The target is an acyl carrier protein from Burkholderiaceae. Its binding site consists of an exposed β-strand and the helices beside it.

Target sequence: MAAPSFVYTISCVAKMLGESEDWLDELATMNLEPEDGCLGIIDELDVPAEQLVSVTAFTDAGIEALRELVAEAKRQSGATGSAGG

Starting minibinder, 84 residues: MKLEILKITKDSDGNISIEGKFEHDGEEYSVDIYSDKNMVQVAIYEDEDPLMVYAERIDSNMSEEELIEIMEEAIDKFIEMLNQ

Backbone model:
Amino acid sequence: MAAPSFVYTISCVAKMLGESEDWLDELATMNLEPEDGCLGIIDELDVPAEQLVSVTAFTDAGIEALRELVAEAKRQSGATGSAGG
Amino acid sequence: MKLEILKITKDSDGNISIEGKFEHDGEEYSVDIYSDKNMVQVAIYEDEDPLMVYAERIDSNMSEEELIEIMEEAIDKFIEMLNQ
């Protein structure tokens, strides 16, 4: 297993992909595992433990996997519109 | 490198915090690094929204120069990622 690399928050990835942050979070949580590159991280380090919030984040591999999920989801939802043309 | 150092803070325990900024494609980003004797952490933000994080365990305090190198590496990686 390669050494840990930089991770990108769901907010960053939503901006890259032009998609809803909440939707991407749901797709990733339901379909990806940490070994796929989808991790929970703490987004604030100098707060009391009860205020800590876990944020979904992605490695490079996780972003690639998420791109595939987005494309598949769009084919499923867009297939009716495209075929009806 | 386009990193602009805004503030370096050192406390009596040797902990170091460096605040910086950089610009890419007309957008301004913040990059902060913090290190104590056990860890180093760098994060990139836009409007206080965290976008990228890196953290690593270490065995001893890092110098300011070493921390700045990590900040520059983080910026380079972040920009590469945005350009995909």
């Amino acid at each position: 297993m390669a050494a840990p690399s930089f991770v990108y928050t769901i907010s960053c990835v939503a901006k890259m992909l032009g998609e809803s942050e909440d939707w991407l979070d749901e797709l990733a949580t339901m379909n990806l595992e940490p070994e796929d590159g989808c991790l929970g991280i703490i987004d604030e380090l100098d707060v009391p433990a009860e205020q800590l919030v876990s944020v979904t984040a992605f490695t490079d591999a996780g972003i690639e996997a998420l791109r595939e999920l987005v494309a598949e989801a769009k084919r499923q939802s867009g297939a009716t519109g495209s075929a009806g043309g | 490198m386009k990193l602009e150092i805004l503030k370096i803070t050192k406390d009596s325990d040797g902990n170091i915090s460096i605040e910086g900024k950089f610009e890419h494609d007309g957008e301004e980003y913040s990059v902060d690094i913090y290190s104590d004797k056990n860890m180093v952490q760098v994060a990139i933000y836009e409007d206080e929204d965290p976008l990228m994080v890196y953290a690593e365990r270490i065995d001893s305090n890092m110098s300011e120069e070493e921390l700045i190198e990590i900040m520059e590496e983080a910026i380079d990686k972040f920009i590469e990622m945005l350009n995909q």

Binder strand 5 pairs with the target's strand through backbone hydrogen bonds to V7 and T9, while the binder's helix covers target F6, Y8 and M16. All structures and effects described here come from computation, not experiment. Each step mutates the parent sequence, meaning the best design so far, and mutations always belong to the binder.

## Step 1: D49M, L51S, V53A, F78V

Binder D49 hydrogen-bonds to target S11, L51 and V53 rest against target C12 and I41, and F78 grazes target Y8 and C12. The variant is predicted to be a far weaker binder than the parent sequence and is dropped. No reliable bound arrangement emerges, perhaps because smaller side chains deprive the paired strands of hydrophobic support.

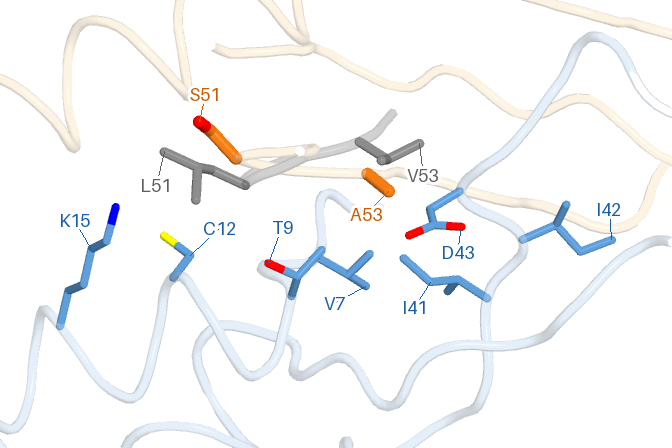
L51S and V53A near target V7, T9, C12 and I41, with old side chains gray, new ones orange and target residues blue. The close-ups each come from a single predicted structure, whose polar contacts are dashed; the text counts only contacts that most of the models share.

## Step 2: P50L, A74S

Binder P50 hydrogen-bonds through its backbone to target T9 and touches target D43, while A74 meets target F6. With these mutations, the parent sequence is expected to be outperformed, so both are kept. L50 retains the bond and adds packing against T9, whereas S74 only brushes F6. Leucine's better fit to a strand may explain the gain, though neither mutation is tested alone.

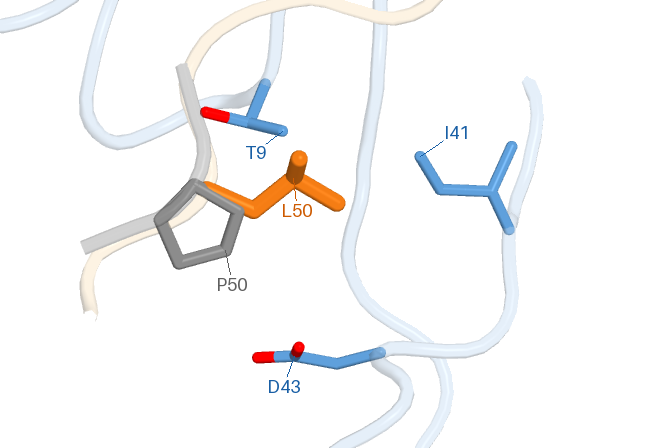
P50L beside target T9, I41 and D43.

## Step 3: L50E, L82Y

Binder L50 lies against target T9, and L82 just reaches target M16. Given these mutations, the binder is predicted to bind worse, so the parent sequence stays. Y82 gains contacts with target C12, K15 and M16, but E50 puts a negative charge near target D43, a repulsion that may outweigh them.

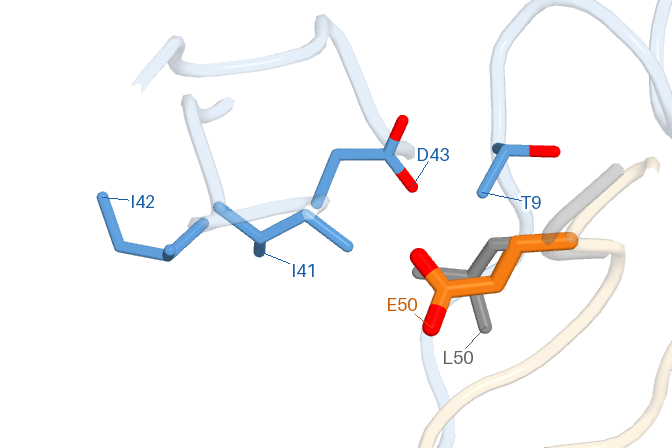
L50E beside target T9 and D43.

## Step 4: M52I, S74M, L82V, Q84Y

Binder M52 sits on target F6 and Y8. S74 skims target F6, L82 target M16, and Q84 target E64 and R67. The mutations decrease predicted affinity and are discarded. I52 still meets both rings, M74 and V82 press closer to their partners, and Y84 finds no lasting contact. These contacts do not clearly explain the loss.

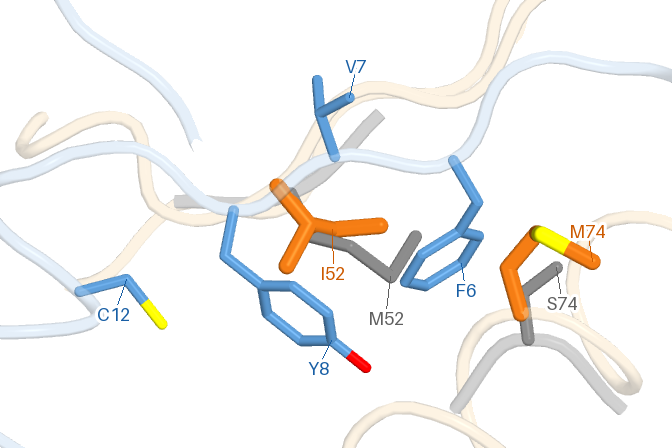
M52I and S74M around target F6 and Y8.

## Step 5: L50Y, L51N, M81Y

Binder L50 and L51 touch target T9 and C12, and M81 nestles among target Y8, M16, D60 and I63. If these mutations are made, binding is expected to be far poorer, so none is kept. The complex can no longer be modelled with confidence. Plausibly, asparagine weakens the strand or the tyrosines crowd the interface.

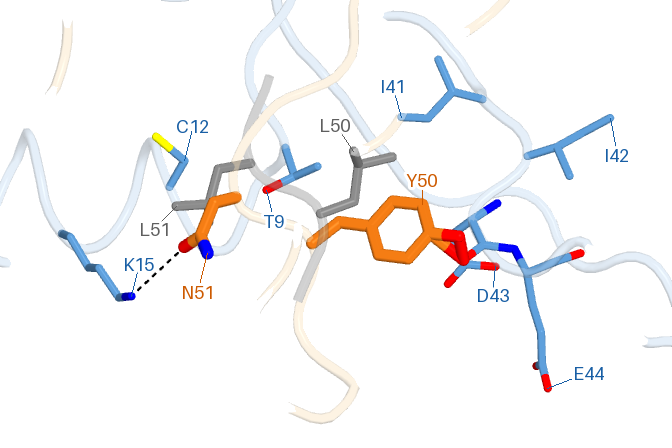
L50Y and L51N near target T9, C12 and D43.

## Step 6: L51H, M52W, K77R

Binder L51 contacts target C12, M52 covers target F6 and Y8, and K77 forms a salt bridge with target D60. The mutations are predicted to render the binder far less potent and are rejected. H51 and W52 keep their predecessors' partners, but the D60 bridge disappears, as does one between binder D49 and target K15. Bulky tryptophan may shift how the binder sits.

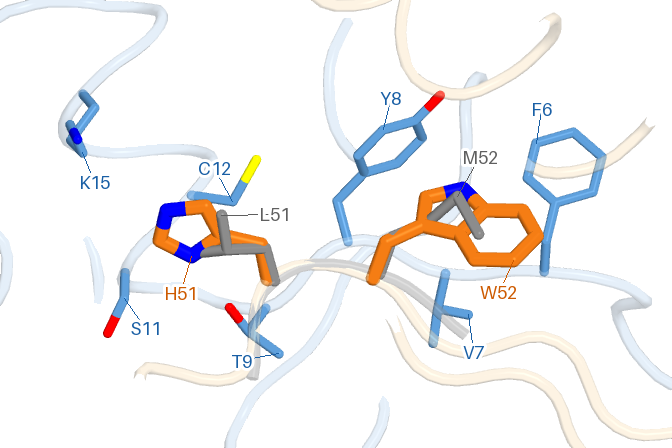
L51H and M52W near target F6, Y8, S11 and C12.

## Step 7: L51Y, E56V, M81V

Binder L51 rests on target C12, E56 has no steady partner, and M81 touches target Y8, M16, D60 and I63. The variant is modelled as about equally effective, so the parent sequence stands. Y51 extends to target S11 and K15, and V56 reaches target P4. However, V81 keeps only Y8 and M16, and binder D49 loses its salt bridge, so gains and losses may cancel.

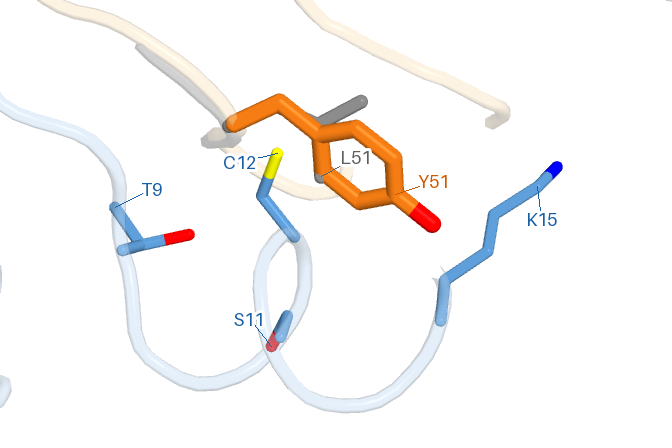
L51Y beside target S11, C12 and K15.

## Step 8: N61F, E73Y

Neither binder N61, in a loop, nor E73, on the helix, steadily contacts the target. With these mutations, the parent sequence is expected to be roughly matched, and it is retained. F61 stays out of contact, while Y73 reaches target F6, apparently too small an addition to matter here.

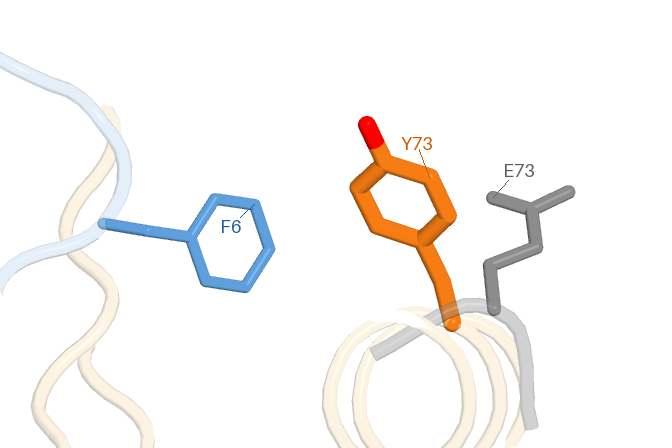
E73Y beside target F6.

## Step 9: Y54G, A55V, E56Q

Binder Y54 covers target P4, S5 and F6, A55 grazes P4 and S5, and E56 has no lasting contact. Given all three mutations, the binder is predicted to bind better, and they are carried forward. V55 makes a backbone hydrogen bond with target S5, and Q56 lies along target A2, A3 and P4, bonding to the backbone of A2. Although G54 hardly touches the target, binder I70 and S74 now settle onto P4 and F6. Removing the ring may let the helix approach while the strand pairing lengthens.

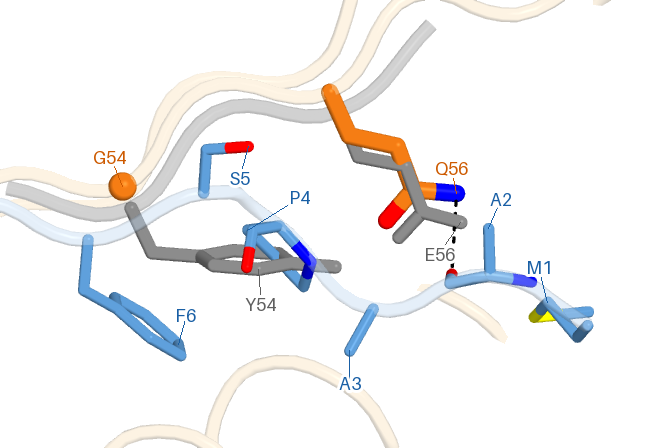
Y54G and E56Q along target A2, A3, P4, S5 and F6.

## Step 10: L50Y, G54F

Binder L50 leans on target T9, and G54 skims target P4, S5 and F6. The mutations sharply decrease computed affinity and are dropped. Y50 packs against target L45 instead. F54 covers P4 through F6, but binder Q56, I70 and S74 lose contacts, suggesting that a ring here obstructs the closer fit.

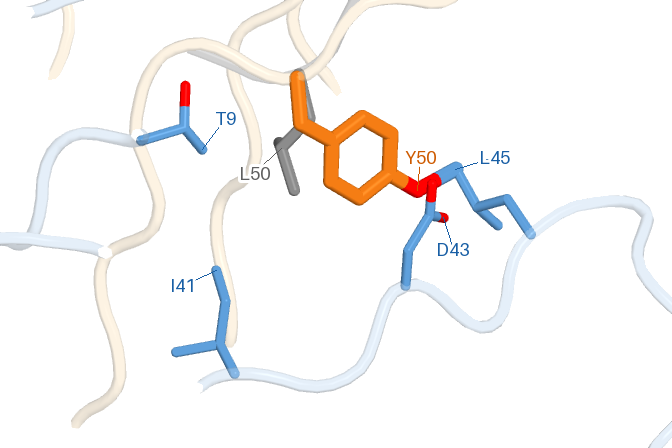
L50Y among target T9, D43 and L45.

## Step 11: Y45W, L50V, E66K, K77R

Binder Y45 brushes target L45, L50 meets target T9, E66 has no steady partner, and K77 engages target F6 and D60. With these mutations, binding is expected to be poorer, so the parent sequence stays. V50 and R77 preserve their contacts, and R77 adds a hydrogen bond to target Y8. Neither W45 nor K66 engages the target, and binder D49 loses its bond to target S11. No clear cause stands out.

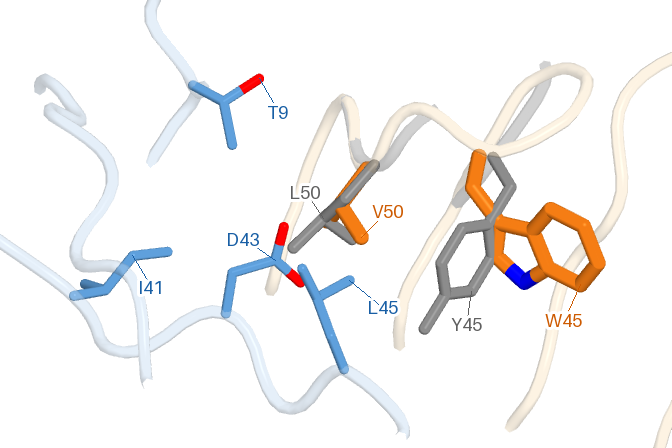
L50V and Y45W near target T9, D43 and L45.

## Step 12: D32T, E48F, E73Y, L82M

Binder D32, E48 and E73 lack stable target contacts, and L82 grazes target M16. The mutations are predicted to make the binder more potent, and all four are kept. Y73 spans target A3, P4 and F6, M82 lies against target K15 and M16, and binder V53 regains packing with target I41. T32 and F48 remain out of contact. Y73 reaches more of the target than in step 8, perhaps because binder Y54 is gone, but its share of the gain is unknown.

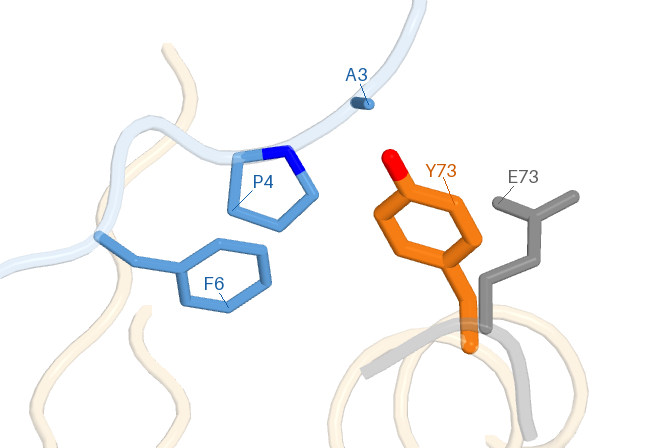
E73Y beside target A3, P4 and F6.

## Step 13: V42I, A43N, K77T

Binder V42 skims target P4 and F6, A43 has no partner, and K77 touches F6 and bridges to target D60. The variant is predicted to bind about as well and is not adopted. I42 packs against P4, and T77 keeps F6 without the salt bridge, which suggests that this bridge is dispensable.

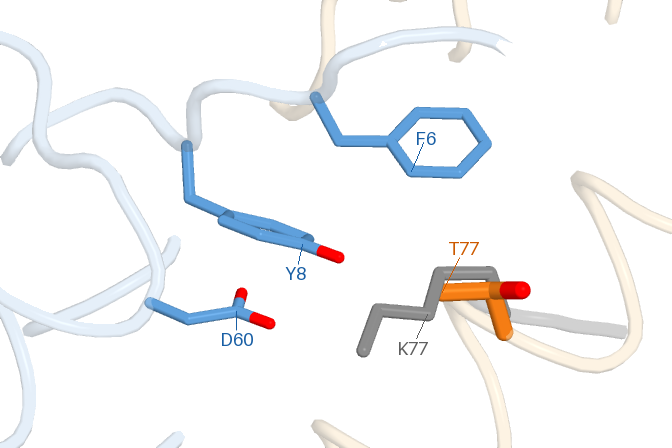
K77T near target F6, Y8 and D60.

## Step 14: I44V, D49V

Binder I44 makes no steady target contact, while D49 bonds to target S11 and pairs with target K15. After these mutations, the parent sequence is expected to be about matched, so it stays. V49 gives up both polar interactions, and binder Y45 gains packing with target L45. Either that compensates, or the polar contacts add little because water competes for them.

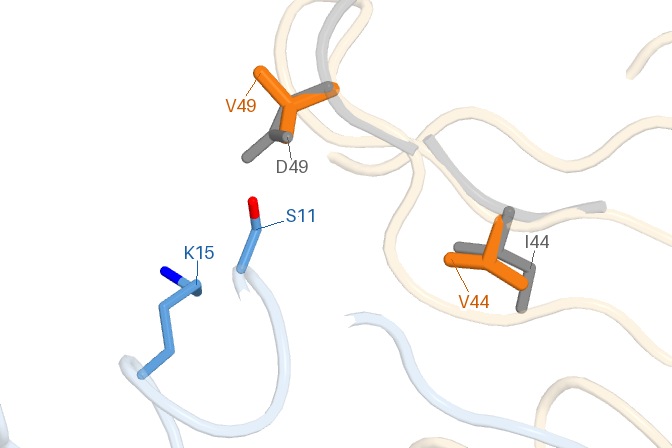
D49V and I44V, with target S11 and K15.

## Step 15: M52F, Q56N, I70V, M81A

Binder M52 covers target F6 and Y8, Q56 lines target A2 through P4, I70 meets P4, and M81 touches Y8 and target M16. Given these mutations, the binder is predicted to bind worse, so they are discarded. F52 keeps both rings, but N56 loses A2, V70 loosens from P4, A81 loses M16, and binder K77 loses its salt bridge. The shortened side chains probably leave the interface underfilled.

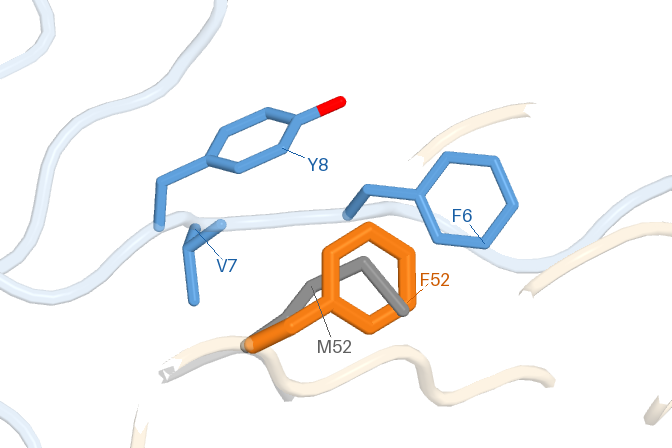
M52F beside target F6, V7 and Y8.

## Step 16: L50E, M52F, Y73K

Binder L50 touches target T9 and D43, M52 sits on target F6 and Y8, and Y73 spans target A3, P4 and F6. The mutations lower predicted affinity and are rejected. F52 holds its contacts, but E50 retains only its backbone bond, K73 merely brushes target M1, and binder V53 leaves target I41. Replacing hydrophobic packing with charges is a likely cause.

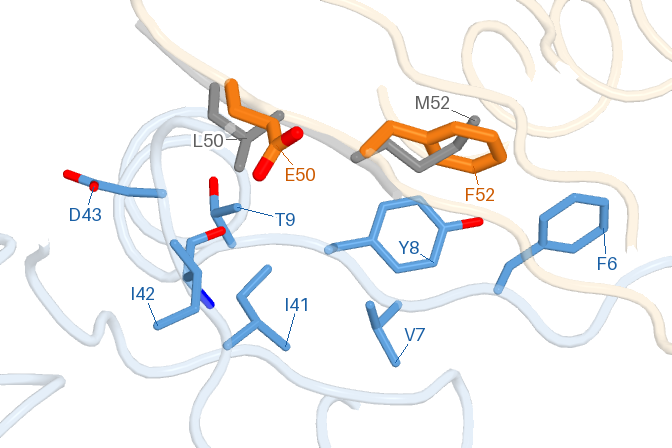
L50E and M52F near target F6, Y8, T9 and D43.

## Step 17: M52G, V53M, Q84W

Binder M52 rests on target F6 and Y8, V53 engages target V7 and I41, and Q84 hydrogen-bonds to target R67. If these mutations are made, binding is expected to be far poorer, so none survives. M53 keeps its partners and W84 lies on target I63, E64 and R67, but G52 scarcely reaches the rings, and binder Y73 and K77 lose F6. Glycine probably hollows out the center of the interface, despite new contacts elsewhere.

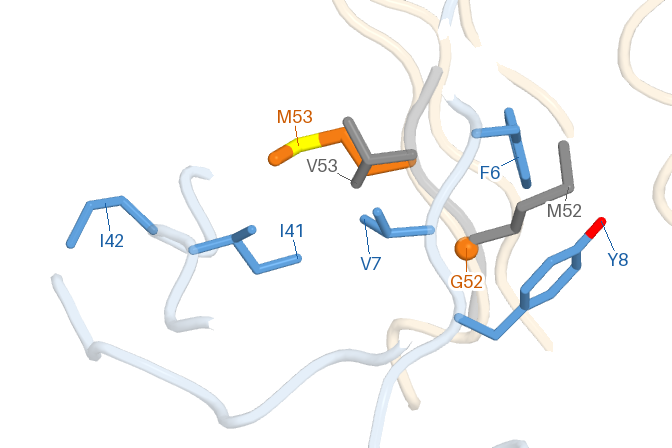
V53M and M52G near target F6, V7, Y8 and I41.

## Step 18: M52I, V55Q, S74G, F78L

Binder M52 and S74 both contact target F6, V55 pairs with target S5, and F78 grazes target C12. The mutations are predicted to leave the binder less potent and are dropped. I52, Q55 and L78 maintain their contacts, while G74 nearly loses F6 and binder Q56 leaves target A3. Although other contacts appear, glycine may destabilize the helix, or branched isoleucine may fit less well than methionine.

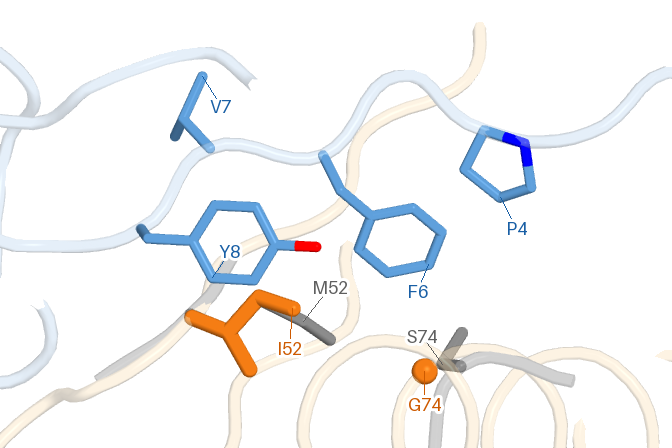
M52I and S74G near target P4, F6 and Y8.

## The resulting design and what the target wants

The best design comes from step 12 and is predicted to bind far better than the start, with a confidently modelled interface. It carries D32T, E48F, P50L, Y54G, A55V, E56Q, E73Y, A74S and L82M.

Final sequence: MKLEILKITKDSDGNISIEGKFEHDGEEYSVTIYSDKNMVQVAIYEDFDLLMVGVQRIDSNMSEEELIEIMEYSIDKFIEMMNQ

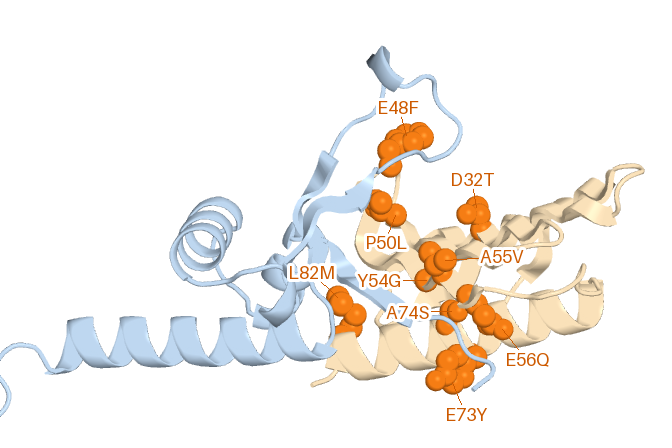
The whole final complex, with the target pale blue, the binder pale orange and side chains that differ from the start as orange spheres.

Because the mutations come in groups, preferences at single positions are inferences. The predictions favor a binder strand whose backbone pairs with target T9, V7 and S5 through positions 51, 53 and 55. Along it, they favor leucine at 50, a sizeable hydrophobic residue at 51, flexible methionine at 52 over target F6 and Y8, and valine at 53. Glycine, valine and glutamine at 54 to 56 extend the fit toward the target's N-terminus.

On the binder's helix, the predictions favor nonpolar coverage: I70 and Y73 around target P4 and F6, and M81 and M82 against target M16. The salt bridges from binder 49 and 77 appear replaceable. The changes to avoid are glutamate or tyrosine at 50, small polar residues or histidine at 51, replacing methionine at 52, restoring a ring at 54, and shortening several packing side chains at once.